Designing a minibinder against Salmonella enterica FtsQ

The binder covers a stretch of the cell division protein FtsQ where a helical surface, rich in hydrophobic side chains and flanked by arginines, meets the edge of a strand.

The target sequence: MLYGPEGSASEVLQGYREMGQVLAKDKFTLKEAAMTARRSWQLTLNNGIKLNLGRGDTMKRLARFVELYPVLQQQAANRWQTD

The starting binder, 76 residues long: SLSSLSASELADILESLAEAPLGMDEERREKLRRHLRRLRRGGERAAEEVARAMEAEGDDDLAVLATFIRNHFVNQ

Structure prediction before any mutation:
């Protein structure tokens, strides 16, 4: 599902494709991408994670998320040891 | 599963991420610690306010760290 202000379909689609390519490198899949009139972005991933990328350097925030998420998961797994 | 972490455990992990791999300087890490103190004290009930305050700092790294708080507690 793609969301954006009226008349912005091409811009929203372009952002969806660019962000999707970054996410796919780490096997994330976009469920939803929303852009506001002020060009603030929110993504929803297929695993239910919601990312508020804002309107600044959205690609930088996305890259940070992709970098941090597996490290966070590993540290959480180290604290939780159940089958 | 991230859903099994306490607020203090999540805060510990986020402070660790701020140091490495993010490499935040001490001033920015102190700012994070102040926000996370509120999370540790208030737990799930404080999560939304803490995440919103971190996002308001205008710091991309704090905004990404706030995402983990929102998704851990708000999406449960």
């Amino acid at each position: 599902m793609l969301y954006g202000p009226e008349g912005s379909a091409s811009e929203v689609l372009q952002g969806y494709r660019e962000m999707g390519q970054v996410l796919a490198k780490d096997k994330f899949t976009l469920k939803e991408a929303a852009m506001t009139a002020r060009r603030s972005w929110q993504l929803t991933l297929n695993n239910g994670i919601k990312l508020n990328l804002g309107r600044g350097d959205t690609m930088k925030r996305l890259a940070r998320f992709v970098e941090l998420y597996p490290v966070l998961q590993q540290q959480a797994a180290n604290r939780w040891q159940t089958d | 599963s991230l859903s099994s972490l306490s607020a203090s455990e999540l805060a510990d992990i986020l402070e660790s991420l701020a140091e490495a791999p993010l490499g935040m300087d001490e001033e920015r890490r102190e700012k994070l610690r102040r926000h996370l103190r509120r999370l540790r004290r208030g737990g799930e009930r404080a999560a939304e306010e803490v995440a919103r305050a971190m996002e308001a700092e205008g710091d991309d790294d704090l905004a990404v760290l706030a995402t983990f708080i929102r998704n851990h507690f708000v999406n449960q």

The binder rests on this surface mainly through helix 1, helix 4 and the loop after helix 1. All structures and binding outcomes here are computed by a model, and none is measured.

1. Problem: What happens when the binder takes Leu5 to Ala, Ser16 to Thr and Asp60 to Arg together? Solution: The candidate underperforms the starting design in silico, with no reliable pose. Originally, Leu5 touches target Ala76, Ser16 hydrogen-bonds to target Gln75, and Asp60 forms a salt bridge with target Arg61. Facing that arginine with another is a plausible liability, but the three edits cannot be separated.

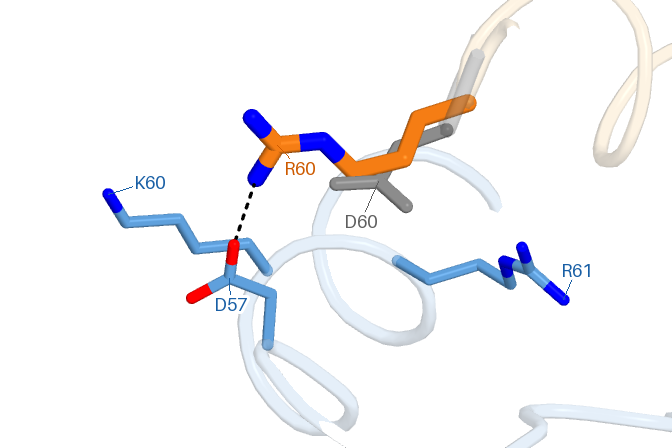
Binder Asp60 to Arg near target Asp57, Lys60 and Arg61, with the old side chain gray, the new one orange and target residues blue. The close-ups each come from a single predicted structure, whose polar contacts are dashed; a bond that most other predictions lack is treated as absent in the text.

2. Problem: How does Phe68 to Leu fare in the binder's helix 4? Solution: It underperforms in silico. The phenyl ring nestles among target Phe65, Leu68, Tyr69 and Leu72, whereas the leucine variant cannot be placed with confidence. This version of the interface may depend on the larger side chain.

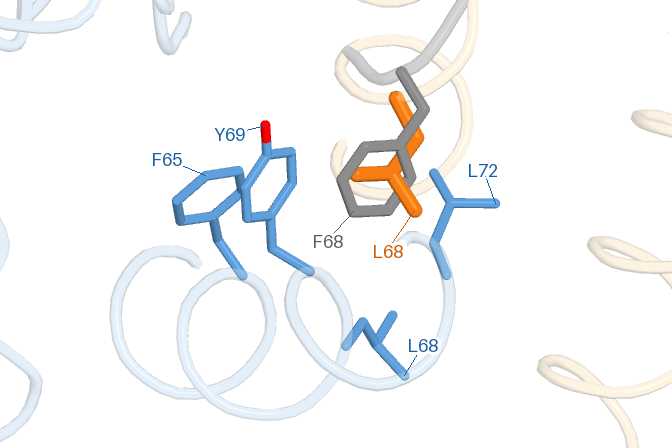
Binder Phe68 to Leu beside target Phe65, Leu68, Tyr69 and Leu72.

3. Problem: What does Leu22 to Arg do in the loop after the binder's helix 1? Solution: In silico, the candidate underperforms. Leu22 lies against target Arg64 and Leu68, and its replacement leaves the pose uncertain. A positive charge probably suits neither neighbor. The starting design remains the running best.

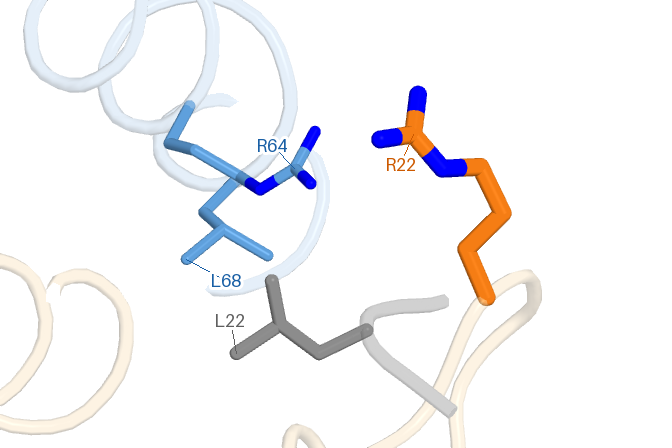
Binder Leu22 to Arg near target Arg64 and Leu68, with the designs superimposed.

4. Problem: What follows from combining Pro21 to Leu, Thr67 to Asn and Asn71 to Ile in the binder? Solution: This candidate outperforms the starting design by a wide margin in silico, and becomes the running best. Position 21 keeps target Leu68 and exchanges Glu67 for the hydrophobic Val71. Asn67 retains threonine's contact with target Leu51 and adds a hydrogen bond to the backbone of Asn52. Ile71 gives up a hydrogen bond to the backbone of target Lys50, but keeps Ile49 and reaches Phe65.

The binder thus holds the strand from a new position while covering more hydrophobic surface. Together these may outweigh the lost salt bridge between binder Asp12 and target Arg79, though no single edit can take the credit.

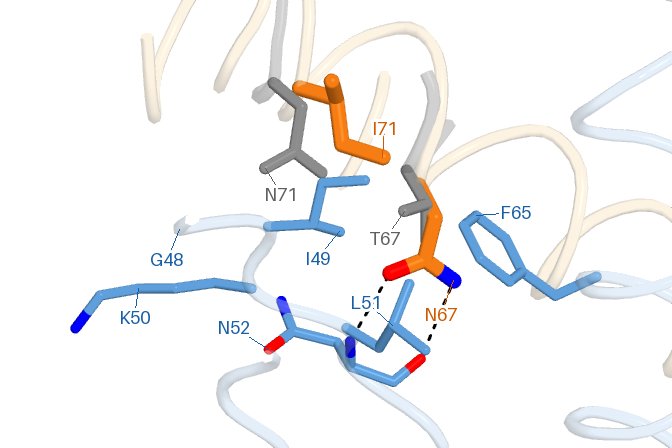
Binder Asn71 to Ile and Thr67 to Asn beside target Ile49, Lys50, Leu51, Asn52 and Phe65.

5. Problem: How does the binder respond to Ser1 to Glu, Glu9 to Lys and Leu10 to Gln? Solution: It underperforms the running best in silico. Position 9 trades its salt bridge with target Arg79 for one with Asp83, while positions 1 and 10 lose faint contacts with target Ala76 and Leu72. Binder Asn75 gains a hydrogen bond to the backbone of target Lys50. The new polar contacts apparently fail to compensate, and the responsible edit is unclear.

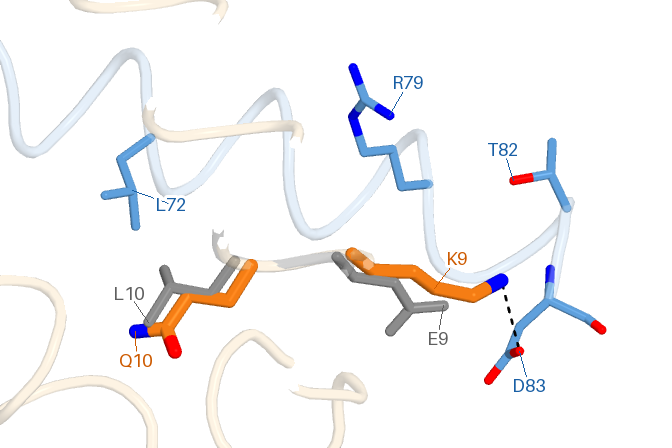
Binder Glu9 to Lys and Leu10 to Gln near target Leu72, Arg79 and Asp83.

6. Problem: What comes of Leu21 to Phe, Asp61 to Ser and Phe68 to Asp in the binder? Solution: The trio underperforms badly in silico and yields no dependable pose. In the running best, Leu21 meets target Leu68 and Val71, Asp61 pairs with target Arg64, and Phe68 fills the hydrophobic patch. Burying a carboxylate there is likely costly, as is removing a salt bridge, but neither is tested alone.

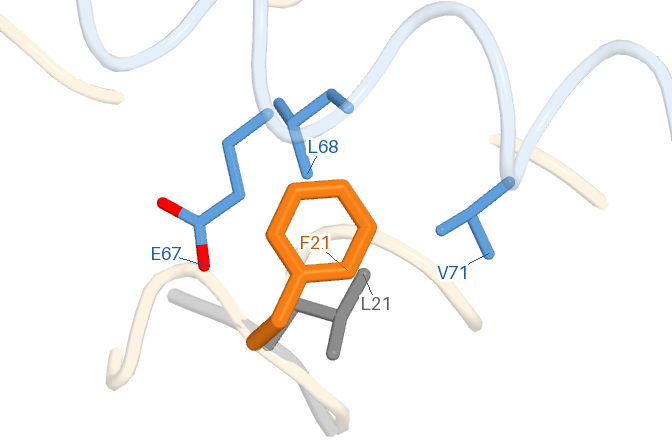
Binder Leu21 to Phe near target Glu67, Leu68 and Val71, with the designs superimposed.

7. Problem: What is the effect of Asp60 to Glu in the binder's helix 4? Solution: The candidate heavily underperforms in silico. Asp60 forms salt bridges with both Lys60 and Arg61 of the target, yet glutamate gives no trustworthy pose. Since the charge is unchanged, the extra methylene presumably spoils the geometry.

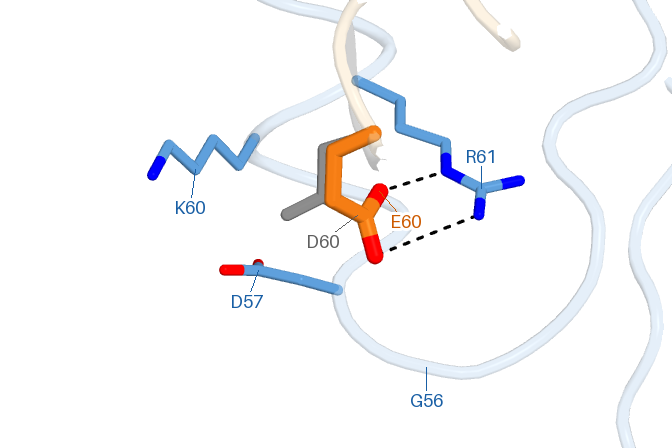
Binder Asp60 to Glu near target Gly56, Asp57, Lys60 and Arg61.

8. Problem: And Val64 to Ser, a turn further along that binder helix? Solution: In silico it underperforms by a large margin. Valine sits against target Arg61, Arg64 and Phe65; with serine, the placement is uncertain. A small polar group probably cannot cover the aromatic ring and the arginines' hydrocarbon stems as valine does.

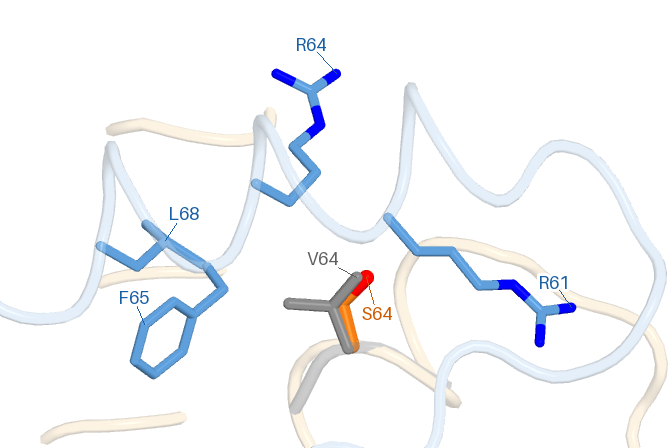
Binder Val64 to Ser among target Arg61, Arg64, Phe65 and Leu68.

9. Problem: How does the binder fare with Asp60 to Trp? Solution: It underperforms severely in silico, without a convincing pose. Tryptophan is bulky and cannot form salt bridges with target Lys60 and Arg61. Taken with the glutamate result, this suggests that the site wants a side chain both short and acidic.

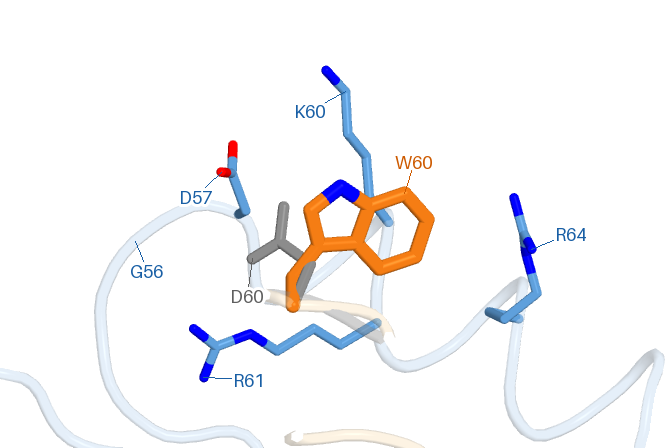
Binder Asp60 to Trp near target Asp57, Lys60, Arg61 and Arg64.

10. Problem: What does Leu2 to Pro do near the binder's amino terminus? Solution: The candidate outperforms the running best in silico and takes its place. Leucine touches target Leu72, while proline makes no lasting contact, so the contacts do not explain the gain. Proline may usefully restrict a flexible end.

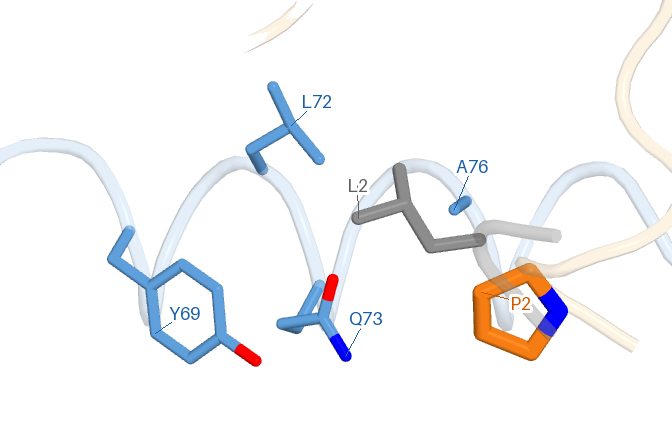
Binder Leu2 to Pro near target Tyr69, Leu72, Gln73 and Ala76.

11. Problem: What if the binder takes Leu21 to Trp, Leu65 to Ile and Arg70 to Leu? Solution: The result is roughly a tie in silico, so the running best stands. Trp21 meets the same target residues as leucine, Leu68 and Val71. Position 65 loses a glancing contact with target Leu68, and position 70 still only grazes target Asn52. Position 21 seems to have room for bulk, with no evident benefit in this combination.

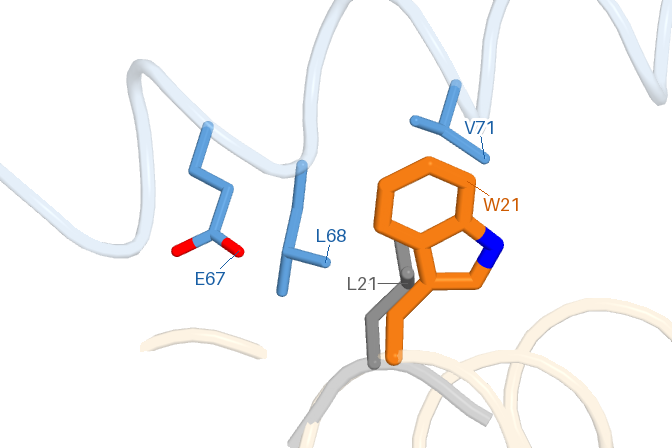
Binder Leu21 to Trp beside target Glu67, Leu68 and Val71.

12. Problem: How does Phe68 to Leu fare in the present binder? Solution: It about matches the running best in silico and is not kept. Leucine reaches the same four target residues: Phe65, Leu68, Tyr69 and Leu72. Nearby, binder Leu10 gains contact with target Leu72 as binder Leu17 loses it. The same edit hurts the starting design, so the intervening edits seem to make the interface less reliant on the ring.

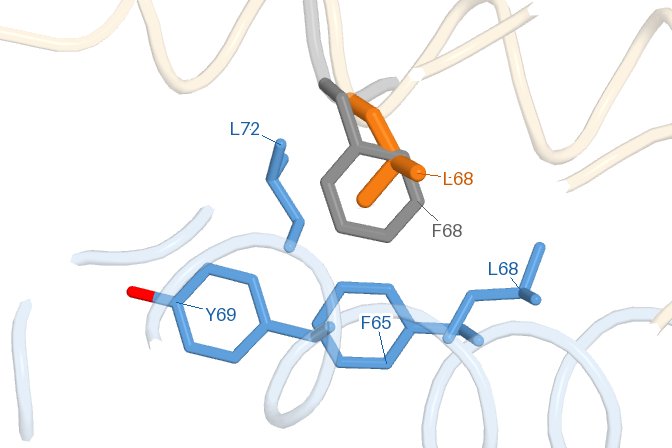
Binder Phe68 to Leu among target Phe65, Leu68, Tyr69 and Leu72.

13. Problem: What follows from Asp replacing glutamate in the binder's helix 3, the edit Glu55 to Asp? Solution: The candidate underperforms sharply in silico. A marginal contact with target Asn52 disappears, and binder Asn75 gains a hydrogen bond to the backbone of target Lys50. These shifts hardly explain so large a drop. Aspartate's weaker preference for helices may unsettle the binder itself.

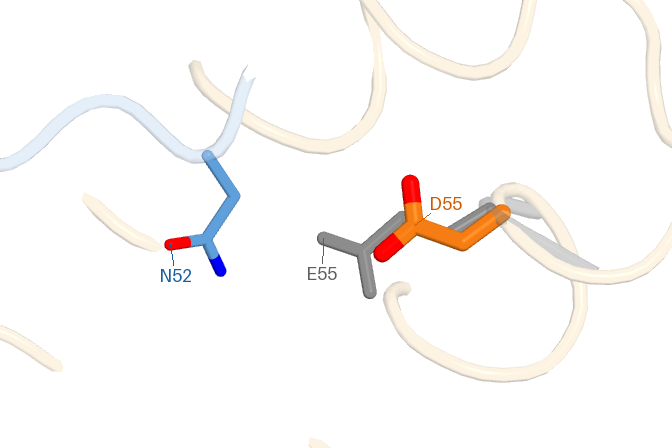
Binder Glu55 to Asp near target Asn52.

14. Problem: What does Leu62 to Phe do in the binder's helix 4? Solution: Performance in silico is essentially unchanged, and the edit is dropped. Neither side chain steadily touches the target. Binder Leu22 loses contact with target Arg64, at little apparent cost.

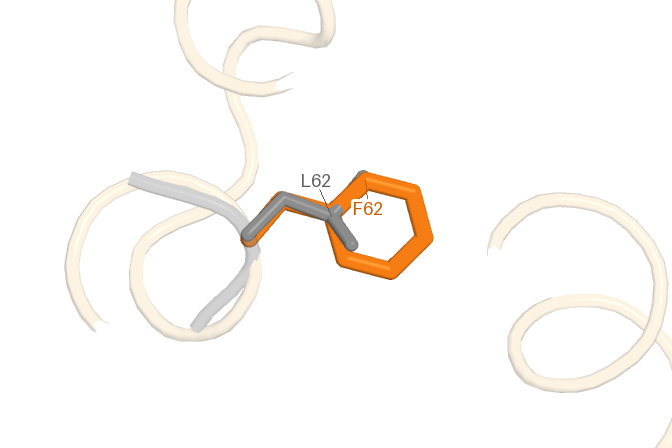
Binder Leu62 to Phe, with no target residue close enough to draw.

15. Problem: How does Leu22 to Pro play out in the binder's loop? Solution: It outperforms in silico, giving a new running best. Position 22 lets go of target Arg64 and Leu68, while binder Leu21 shifts from target Val71 to Arg64. Proline may shape the loop so that its neighbor sits better. The earlier arginine result may therefore reflect charge more than lost packing.

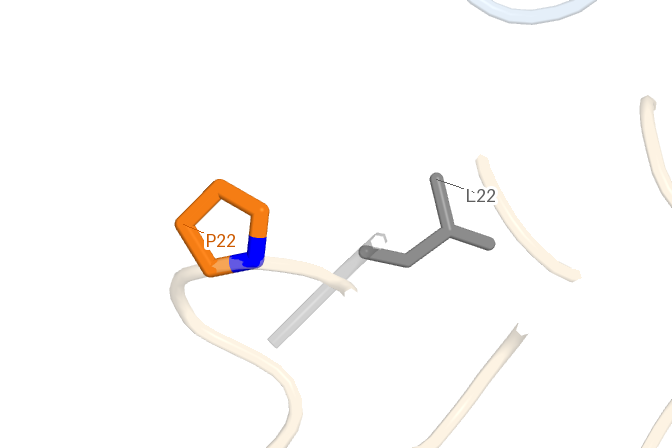
Binder Leu22 to Pro, with the designs superimposed and no target residue close enough to draw.

16. Problem: What is the effect of Ser4 to Asp near the binder's amino terminus? Solution: This candidate underperforms in silico and is set aside. Serine brushes target Trp80, and aspartate makes no stable contact. So faint a loss explains little.

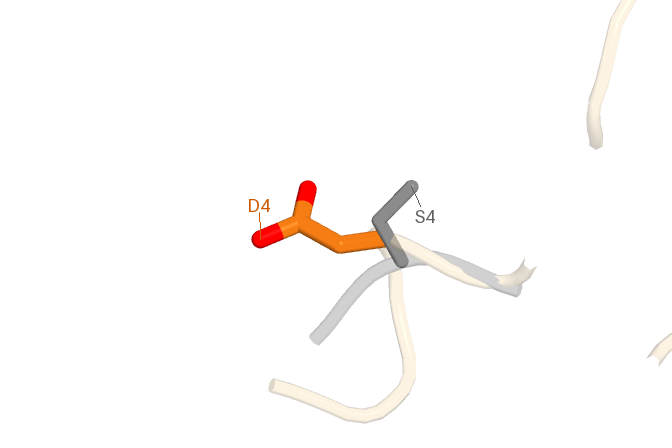
Binder Ser4 to Asp, with no target residue close enough to draw.

The overall best is candidate 15, carrying Leu2 to Pro, Pro21 to Leu, Leu22 to Pro, Thr67 to Asn and Asn71 to Ile. It far outperforms the starting design in silico, with a confidently predicted interface.

Its sequence: SPSSLSASELADILESLAEALPGMDEERREKLRRHLRRLRRGGERAAEEVARAMEAEGDDDLAVLANFIRIHFVNQ

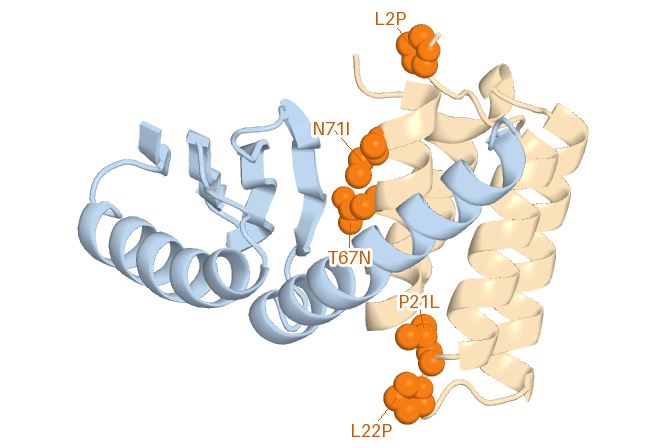
The final complex, with the target pale blue, the binder pale orange and side chains that differ from the start as orange spheres.

What does this target want? The predictions favor hydrophobic cover for its helical surface, supplied by binder Ile13, Leu17, Leu21, Val64 and Phe68, with leucine tolerated at 68 only in the improved design. They favor acidic partners for its basic edge: specifically aspartate at binder position 60 for target Lys60 and Arg61, with Asp61 facing target Arg64. At the strand, they favor a backbone hydrogen bond from binder Asn67 beside a hydrophobic Ile71, introduced together with Leu21. Prolines at binder positions 2 and 22 help without steady target contact. The predictions disfavor serine at binder position 64, longer side chains at 60, arginine at 22, aspartate at 4 or 55 and, less certainly, a charge at 68.